Biochemist: An isoleucine on a strand of the target, bacterial small ribosomal subunit protein bS16, offers its backbone for hydrogen bonds to a nanobody's CDR3 loop.

The target is: MLRIRLQRFGTKNEPTYRLVVAEQHIRRDGRFVEVLGHYNPSARGKATPLVINVERVDHWIKLGAQPSDTAKSLVKRARATIKA

The starting nanobody is: QVQLVESGGGLVQPGGSLRLSCAASGFTVSNYWMAWFRQAPGKEREGVSWLFSPGDDTTYVDSVKDRFTISRHNANNTVYLQMNMLKPEDTAIYYCAAYLPISKLVIEVLRIYWGQGTQVTVSS

Co-folded model of the target and the binder:
Amino acid sequence: MLRIRLQRFGTKNEPTYRLVVAEQHIRRDGRFVEVLGHYNPSARGKATPLVINVERVDHWIKLGAQPSDTAKSLVKRARATIKA
Amino acid sequence: QVQLVESGGGLVQPGGSLRLSCAASGFTVSNYWMAWFRQAPGKEREGVSWLFSPGDDTTYVDSVKDRFTISRHNANNTVYLQMNMLKPEDTAIYYCAAYLPISKLVIEVLRIYWGQGTQVTVSS
């Protein structure tokens, strides 16, 4: 089963996240199928907190991938931006 | 105006190497996320490697780690995929991809642009 979820990278003091498609049971080495976005919850100033490819997110959801609650929230924010 | 033109595909024996090139026009490759995808016959198009911007961080799907290297050369606005230790499972059409923003507010929404693809065949 494929999931759309956040995968942590960066440093322990300044974590950043990648939004990825990954298989649910594969955790050992952080395996993923595709990178869909980048999320920096501590972004300030000129740094963009969320970068996301909504078209590829929608593609994977159509194929049955299940987004986590956090992924759903980020995607919802992104969709609202392109409607504006 | 955005255009991606792949080259460098071909027929190679197992264990061989190829270098794919993606010549970009209409934008500067160092400013945006670049990637390689591939599509084998009868399969979905799948990601292979990403080169992020800013910072030039790279990532790879597990099946190509330690064998493939994504890079860019800014002077000629070109992205490369160096493919070493090729296996029959690497046989596919390889696509260059560029992620360009369609939103520039607090949230940056990206659109993906594709090249035409270049065939890589790994066979005895």

Structural biologist: That is the target's Ile52, numbering each chain sequentially rather than by an antibody scheme. All structures and outcomes here are computed, and none has been checked by experiment.

Biochemist: In the nanobody, what about aspartate in place of Glu108, which rests against target Val51 and pairs its backbone with Leu50 and Ile52?

Structural biologist: The variant is far inferior by the score and has no reliable pose. Aspartate keeps the charge but is shorter, so it may cover Val51 less well.

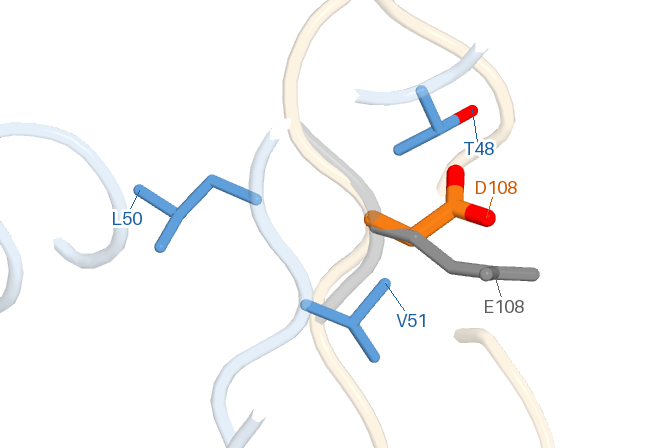
Aspartate in place of Glu108 near target Thr48, Leu50 and Val51, with the old side chain gray, the new one orange and target residues blue. Throughout, dashed lines are the polar contacts of just the one model drawn; the text follows the consensus of the predictions, so the two can differ.

Biochemist: And arginine in place of Glu108, with proline in place of CDR2's Phe52, which lies against target Arg18 and Val35?

Structural biologist: A much weaker binder is expected. Its placement is uncertain, and the effects of the two substitutions cannot be separated.

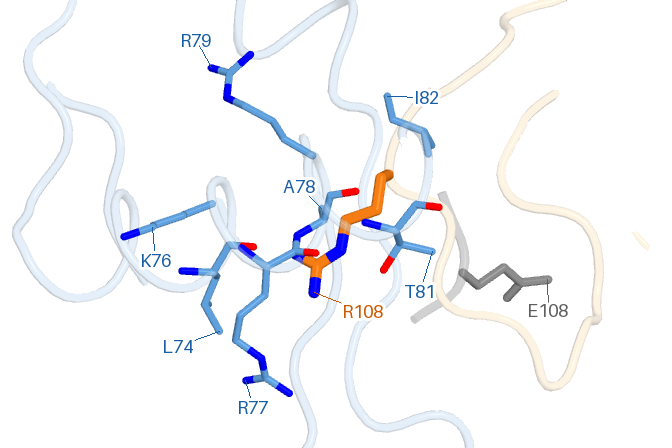
Arginine in place of Glu108, with the variant laid onto the earlier pose, near target Leu74, Arg77, Ala78 and Thr81.

Biochemist: Ile107 in CDR3 nestles against target Leu50, Arg77, Ala78 and Thr81. What does proline do there?

Structural biologist: It is far inferior by the score, with no dependable pose. Proline's compact ring probably cannot fill the space between the target's strand and helix.

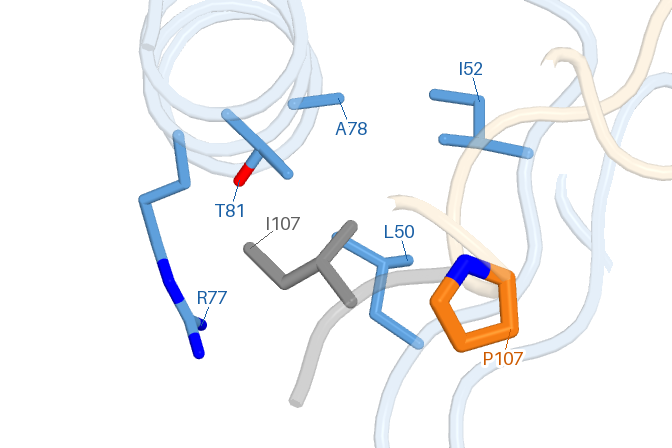
Proline in place of Ile107, with the variant laid onto the earlier pose, near target Leu50, Arg77, Ala78 and Thr81.

Biochemist: Take phenylalanine in place of both Tyr99 and Leu110. Tyr99 grazes target Val35 and Asn53, while Leu110 contacts Val51, Ile52 and Asn53 and pairs its backbone with Ile52.

Structural biologist: Predicted binding is much weaker. No convincing complex emerges, and this variant alone cannot say which substitution is responsible.

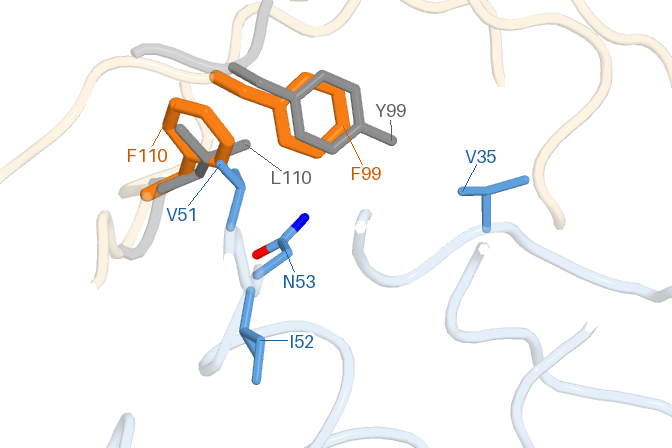
Phenylalanine in place of Tyr99 and Leu110, near target Val35, Val51, Ile52 and Asn53.

Biochemist: What of histidine in place of Ile102, a CDR3 residue with no consistent target contact?

Structural biologist: By the score it is far inferior, and the pose becomes uncertain. The contacts don't explain this, though the isoleucine might support the loop's shape.

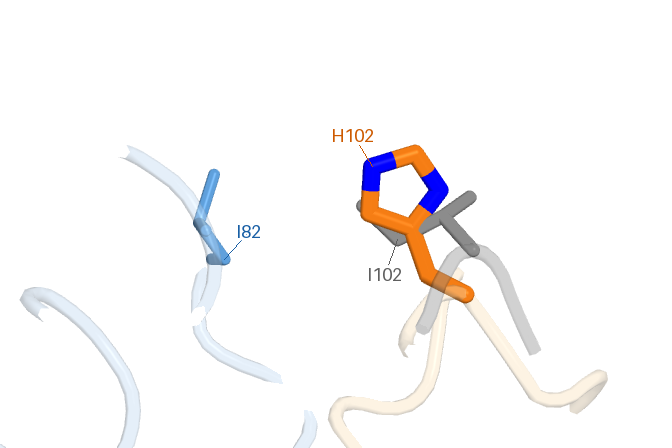
Histidine in place of Ile102, shown with target Ile82.

Biochemist: In CDR1, Trp33 covers target Gly37, His38 and Val51. Suppose glutamine replaces it?

Structural biologist: That is expected to be a much weaker binder, without a settled pose. Glycine leaves a flat patch that likely suits a broad ring better than a flexible polar chain.

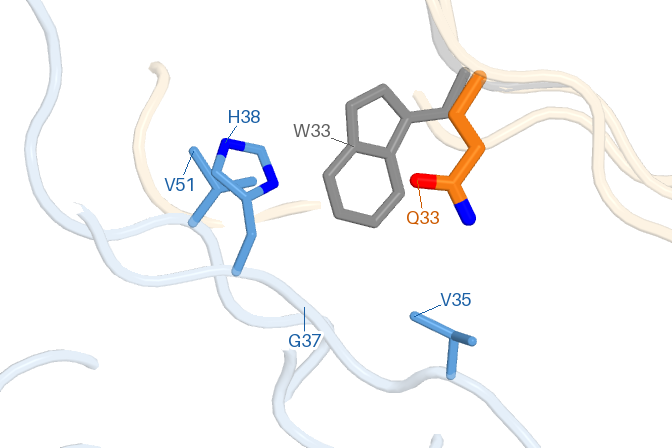
Glutamine in place of Trp33, near target Gly37, His38 and Val51.

Biochemist: How about leucine in place of CDR2's Thr59, which touches target Arg18 and Phe32 and hydrogen-bonds to that arginine?

Structural biologist: It proves far inferior by the score and cannot be placed reliably. Leucine is larger and lacks the hydroxyl, and either difference could matter.

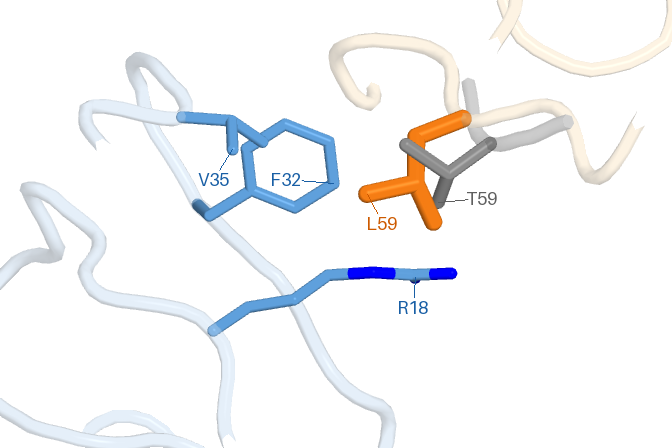
Leucine in place of Thr59, near target Arg18, Phe32 and Val35.

Biochemist: And tyrosine in place of Trp33, over that same target patch of Gly37, His38 and Val51?

Structural biologist: Again a much weaker binder is expected, with an uncertain pose. Aromatic character seems insufficient, and the patch may need tryptophan's full breadth.

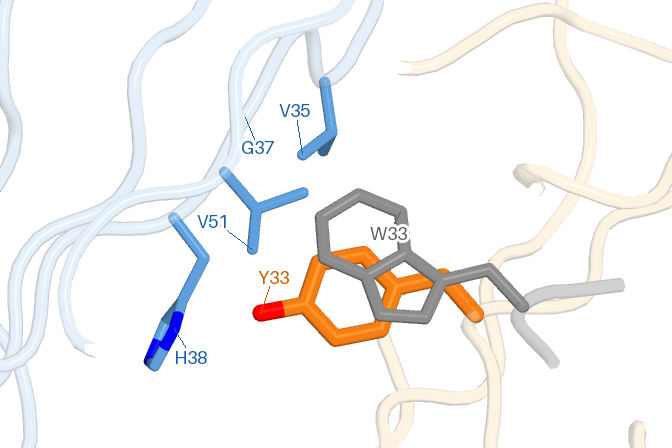
Tyrosine in place of Trp33, near target Gly37, His38 and Val51.

Biochemist: What about phenylalanine in place of Leu110 alone, where the leucine lies along target Val51, Ile52 and Asn53?

Structural biologist: It is far inferior by the score, with no trustworthy pose. The ring may crowd the backbone pairing. This substitution could account for the earlier result with Tyr99, leaving that position's role unknown.

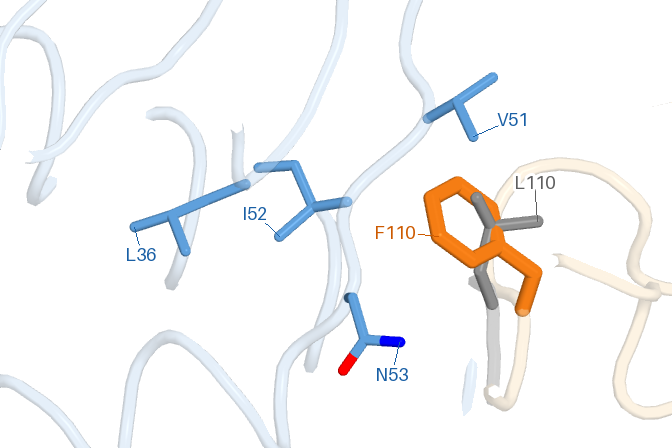
Phenylalanine in place of Leu110, near target Val51, Ile52 and Asn53.

Biochemist: Ile112 in CDR3 only brushes target Asn53, Glu55 and Arg56. How does threonine fare there?

Structural biologist: It is expected to be a stronger binder and becomes the running best. Thr112 hydrogen-bonds to Asn53 and, through its backbone, to Glu55. Threonine keeps the branched shape while adding a hydroxyl, which plausibly suits these polar neighbors.

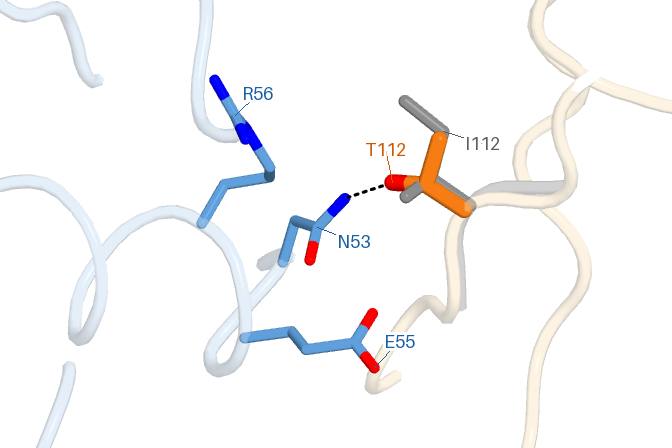
Threonine in place of Ile112, near target Asn53, Glu55 and Arg56.

Biochemist: With Thr112 carried forward, what about aspartate in place of Phe52, the ring against target Arg18 and Val35?

Structural biologist: That is far inferior to the running best by the score. Asp52 makes no lasting contact, and the nanobody's Trp33 loses target Val51, although its Glu44 gains Leu63. A nearby arginine apparently doesn't let charge substitute for packing.

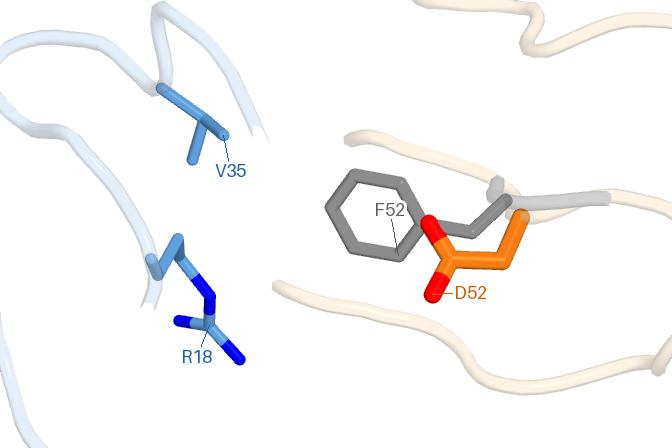
Aspartate in place of Phe52, near target Arg18 and Val35.

Biochemist: And valine in place of Phe52, facing the same target Arg18 and Val35?

Structural biologist: Expect a much weaker binder. Val52 only skims Arg18, while the nanobody's Trp33 picks up Val35. Valine is nonpolar, but probably too short to span this surface.

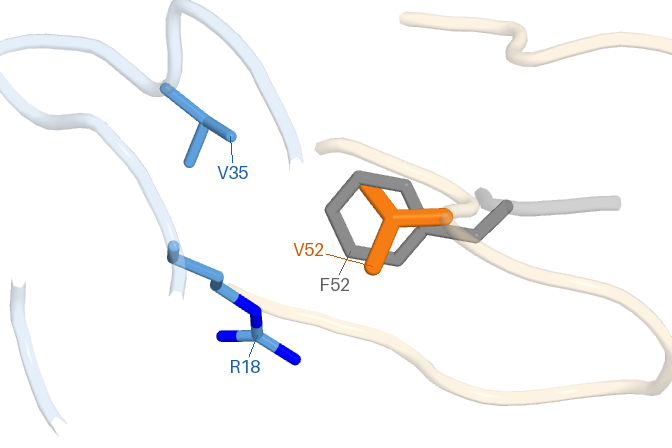
Valine in place of Phe52, near target Arg18 and Val35.

Biochemist: What does proline in place of Ile107 do in this background, where the isoleucine contacts target Leu50, Arg77 and Ala78?

Structural biologist: It is again far inferior by the score. Pro107 just grazes Leu50 and misses the helix. The nanobody's Trp33 also loses Val51 and its Thr59 loses Arg18, suggesting that Ile107 helps seat the whole binder.

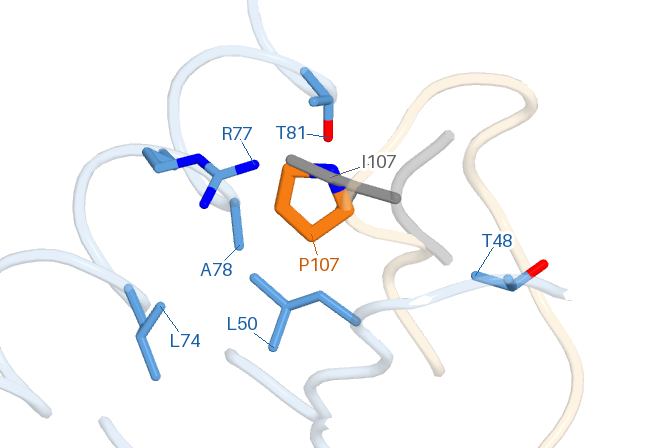
Proline in place of Ile107, near target Leu50, Arg77 and Ala78.

Biochemist: Consider tryptophan in place of Thr58, which has no regular target contact, plus phenylalanine in place of Val106, which leans on target Pro49.

Structural biologist: By the score it is about level, so the running best stands. Trp58 finds no steady partner and Phe106 still leans on Pro49, so the extra bulk appears to add little.

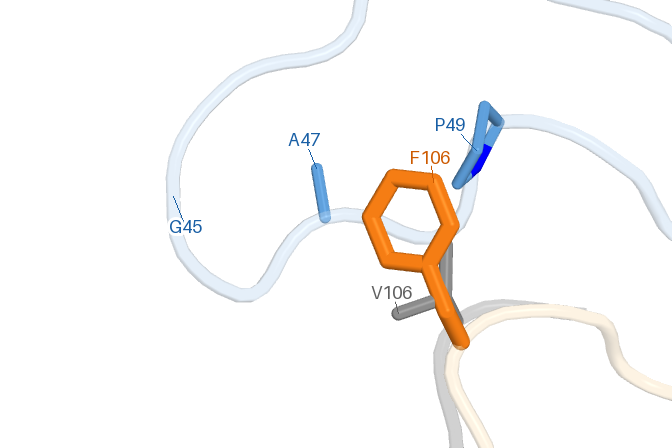
Phenylalanine in place of Val106, near target Gly45, Ala47 and Pro49.

Biochemist: What about tyrosine in place of Thr59, which rests on target Arg18 and Phe32?

Structural biologist: A much weaker binder is expected. Tyr59 leaves Arg18, contacts Arg31 and Phe32, and hydrogen-bonds to the Phe32 backbone, while the nanobody's Trp33 trades Val51 for Val35. Together with the leucine result, this suggests that larger side chains here disturb the fit.

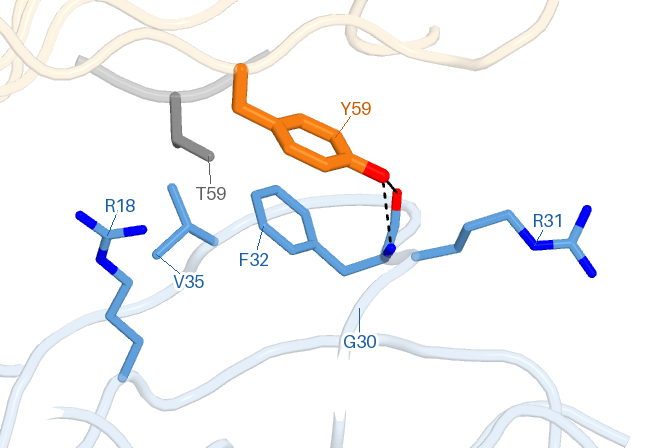
Tyrosine in place of Thr59, near target Arg18, Arg31 and Phe32.

Biochemist: And isoleucine in place of Val106, beside target Pro49?

Structural biologist: Predicted binding is essentially unchanged, and Val106 stays. Ile106 keeps the Pro49 contact, and the nanobody's Glu44 gains target Leu63. Position 106 seems tolerant of different nonpolar shapes.

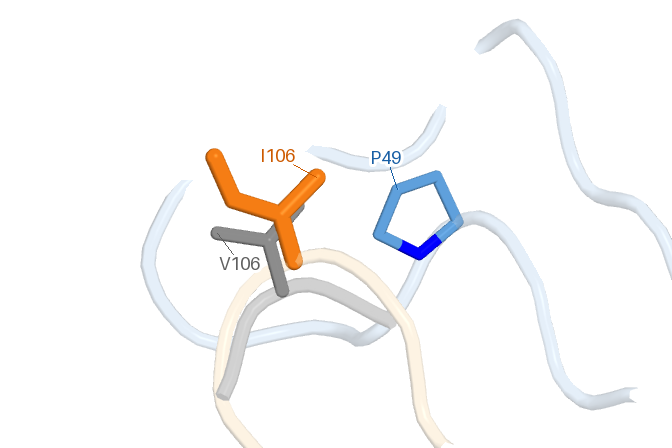
Isoleucine in place of Val106, near target Pro49.

Biochemist: What of proline in place of Val106, with arginine in place of Glu108? The valine touches target Pro49, and the glutamate touches Thr48 and Val51 while pairing its backbone with Leu50 and Ile52.

Structural biologist: This variant is superior by the score and becomes the running best. Pro106 lightly brushes Thr48, Pro49 and Leu50. Arg108 drops Thr48 but keeps Val51 and the backbone pairing, and the nanobody's Thr59 loses Arg18.

The contacts don't explain the gain, and neither substitution can take sole credit. Proline may stiffen the loop, while arginine supplies the length that aspartate lacks. Since arginine is accommodated here, suspicion in its earlier pairing falls on proline in place of Phe52.

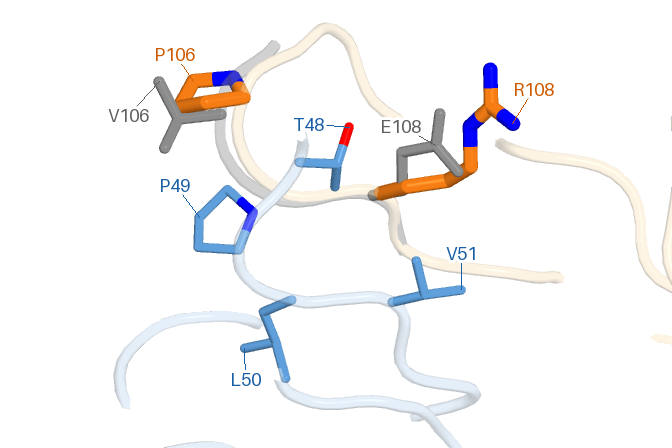
Proline in place of Val106 and arginine in place of Glu108, near target Thr48, Pro49, Leu50 and Val51.

Biochemist: Which design comes out best overall?

Structural biologist: The one carrying Pro106, Arg108 and Thr112. It is far superior to the start by the score, and its interface is predicted with confidence.

Its sequence is: QVQLVESGGGLVQPGGSLRLSCAASGFTVSNYWMAWFRQAPGKEREGVSWLFSPGDDTTYVDSVKDRFTISRHNANNTVYLQMNMLKPEDTAIYYCAAYLPISKLPIRVLRTYWGQGTQVTVSS

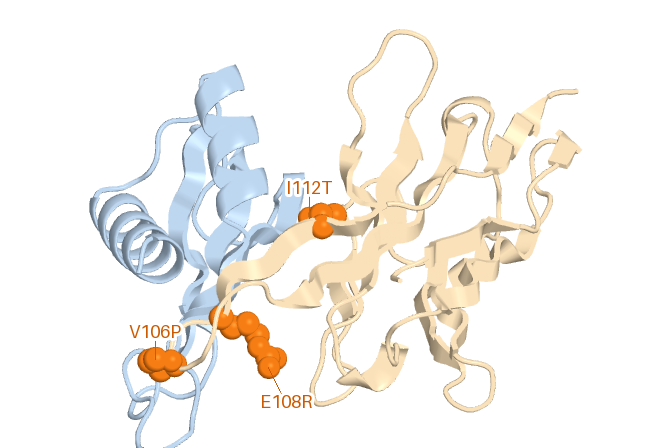
The final complex, with the target pale blue, the nanobody pale orange and side chains that differ from the start as orange spheres.

Biochemist: So what does this target want from a binder?

Structural biologist: The predictions favor a CDR3 that pairs its backbone with target Leu50 and Ile52 through positions 108 and 110, with a long side chain at 108 and leucine at 110. Nonpolar Ile107 and Val109 meet the target's helices, and small, polar Thr112 suits its Asn53 and Glu55. Position 106 is permissive, with proline favored in combination with Arg108.

Across the target's sheet, they favor the nanobody's broad rings at Trp33 and Phe52 and its compact Thr59. Its Phe37, Trp50 and Asp62, the last in a salt bridge with target Arg31, also make contact, but like Val109 they are never varied.

They disfavor smaller side chains at binder positions 33, 52 and 108, larger ones at 59 and 110, proline at 107, and histidine at 102.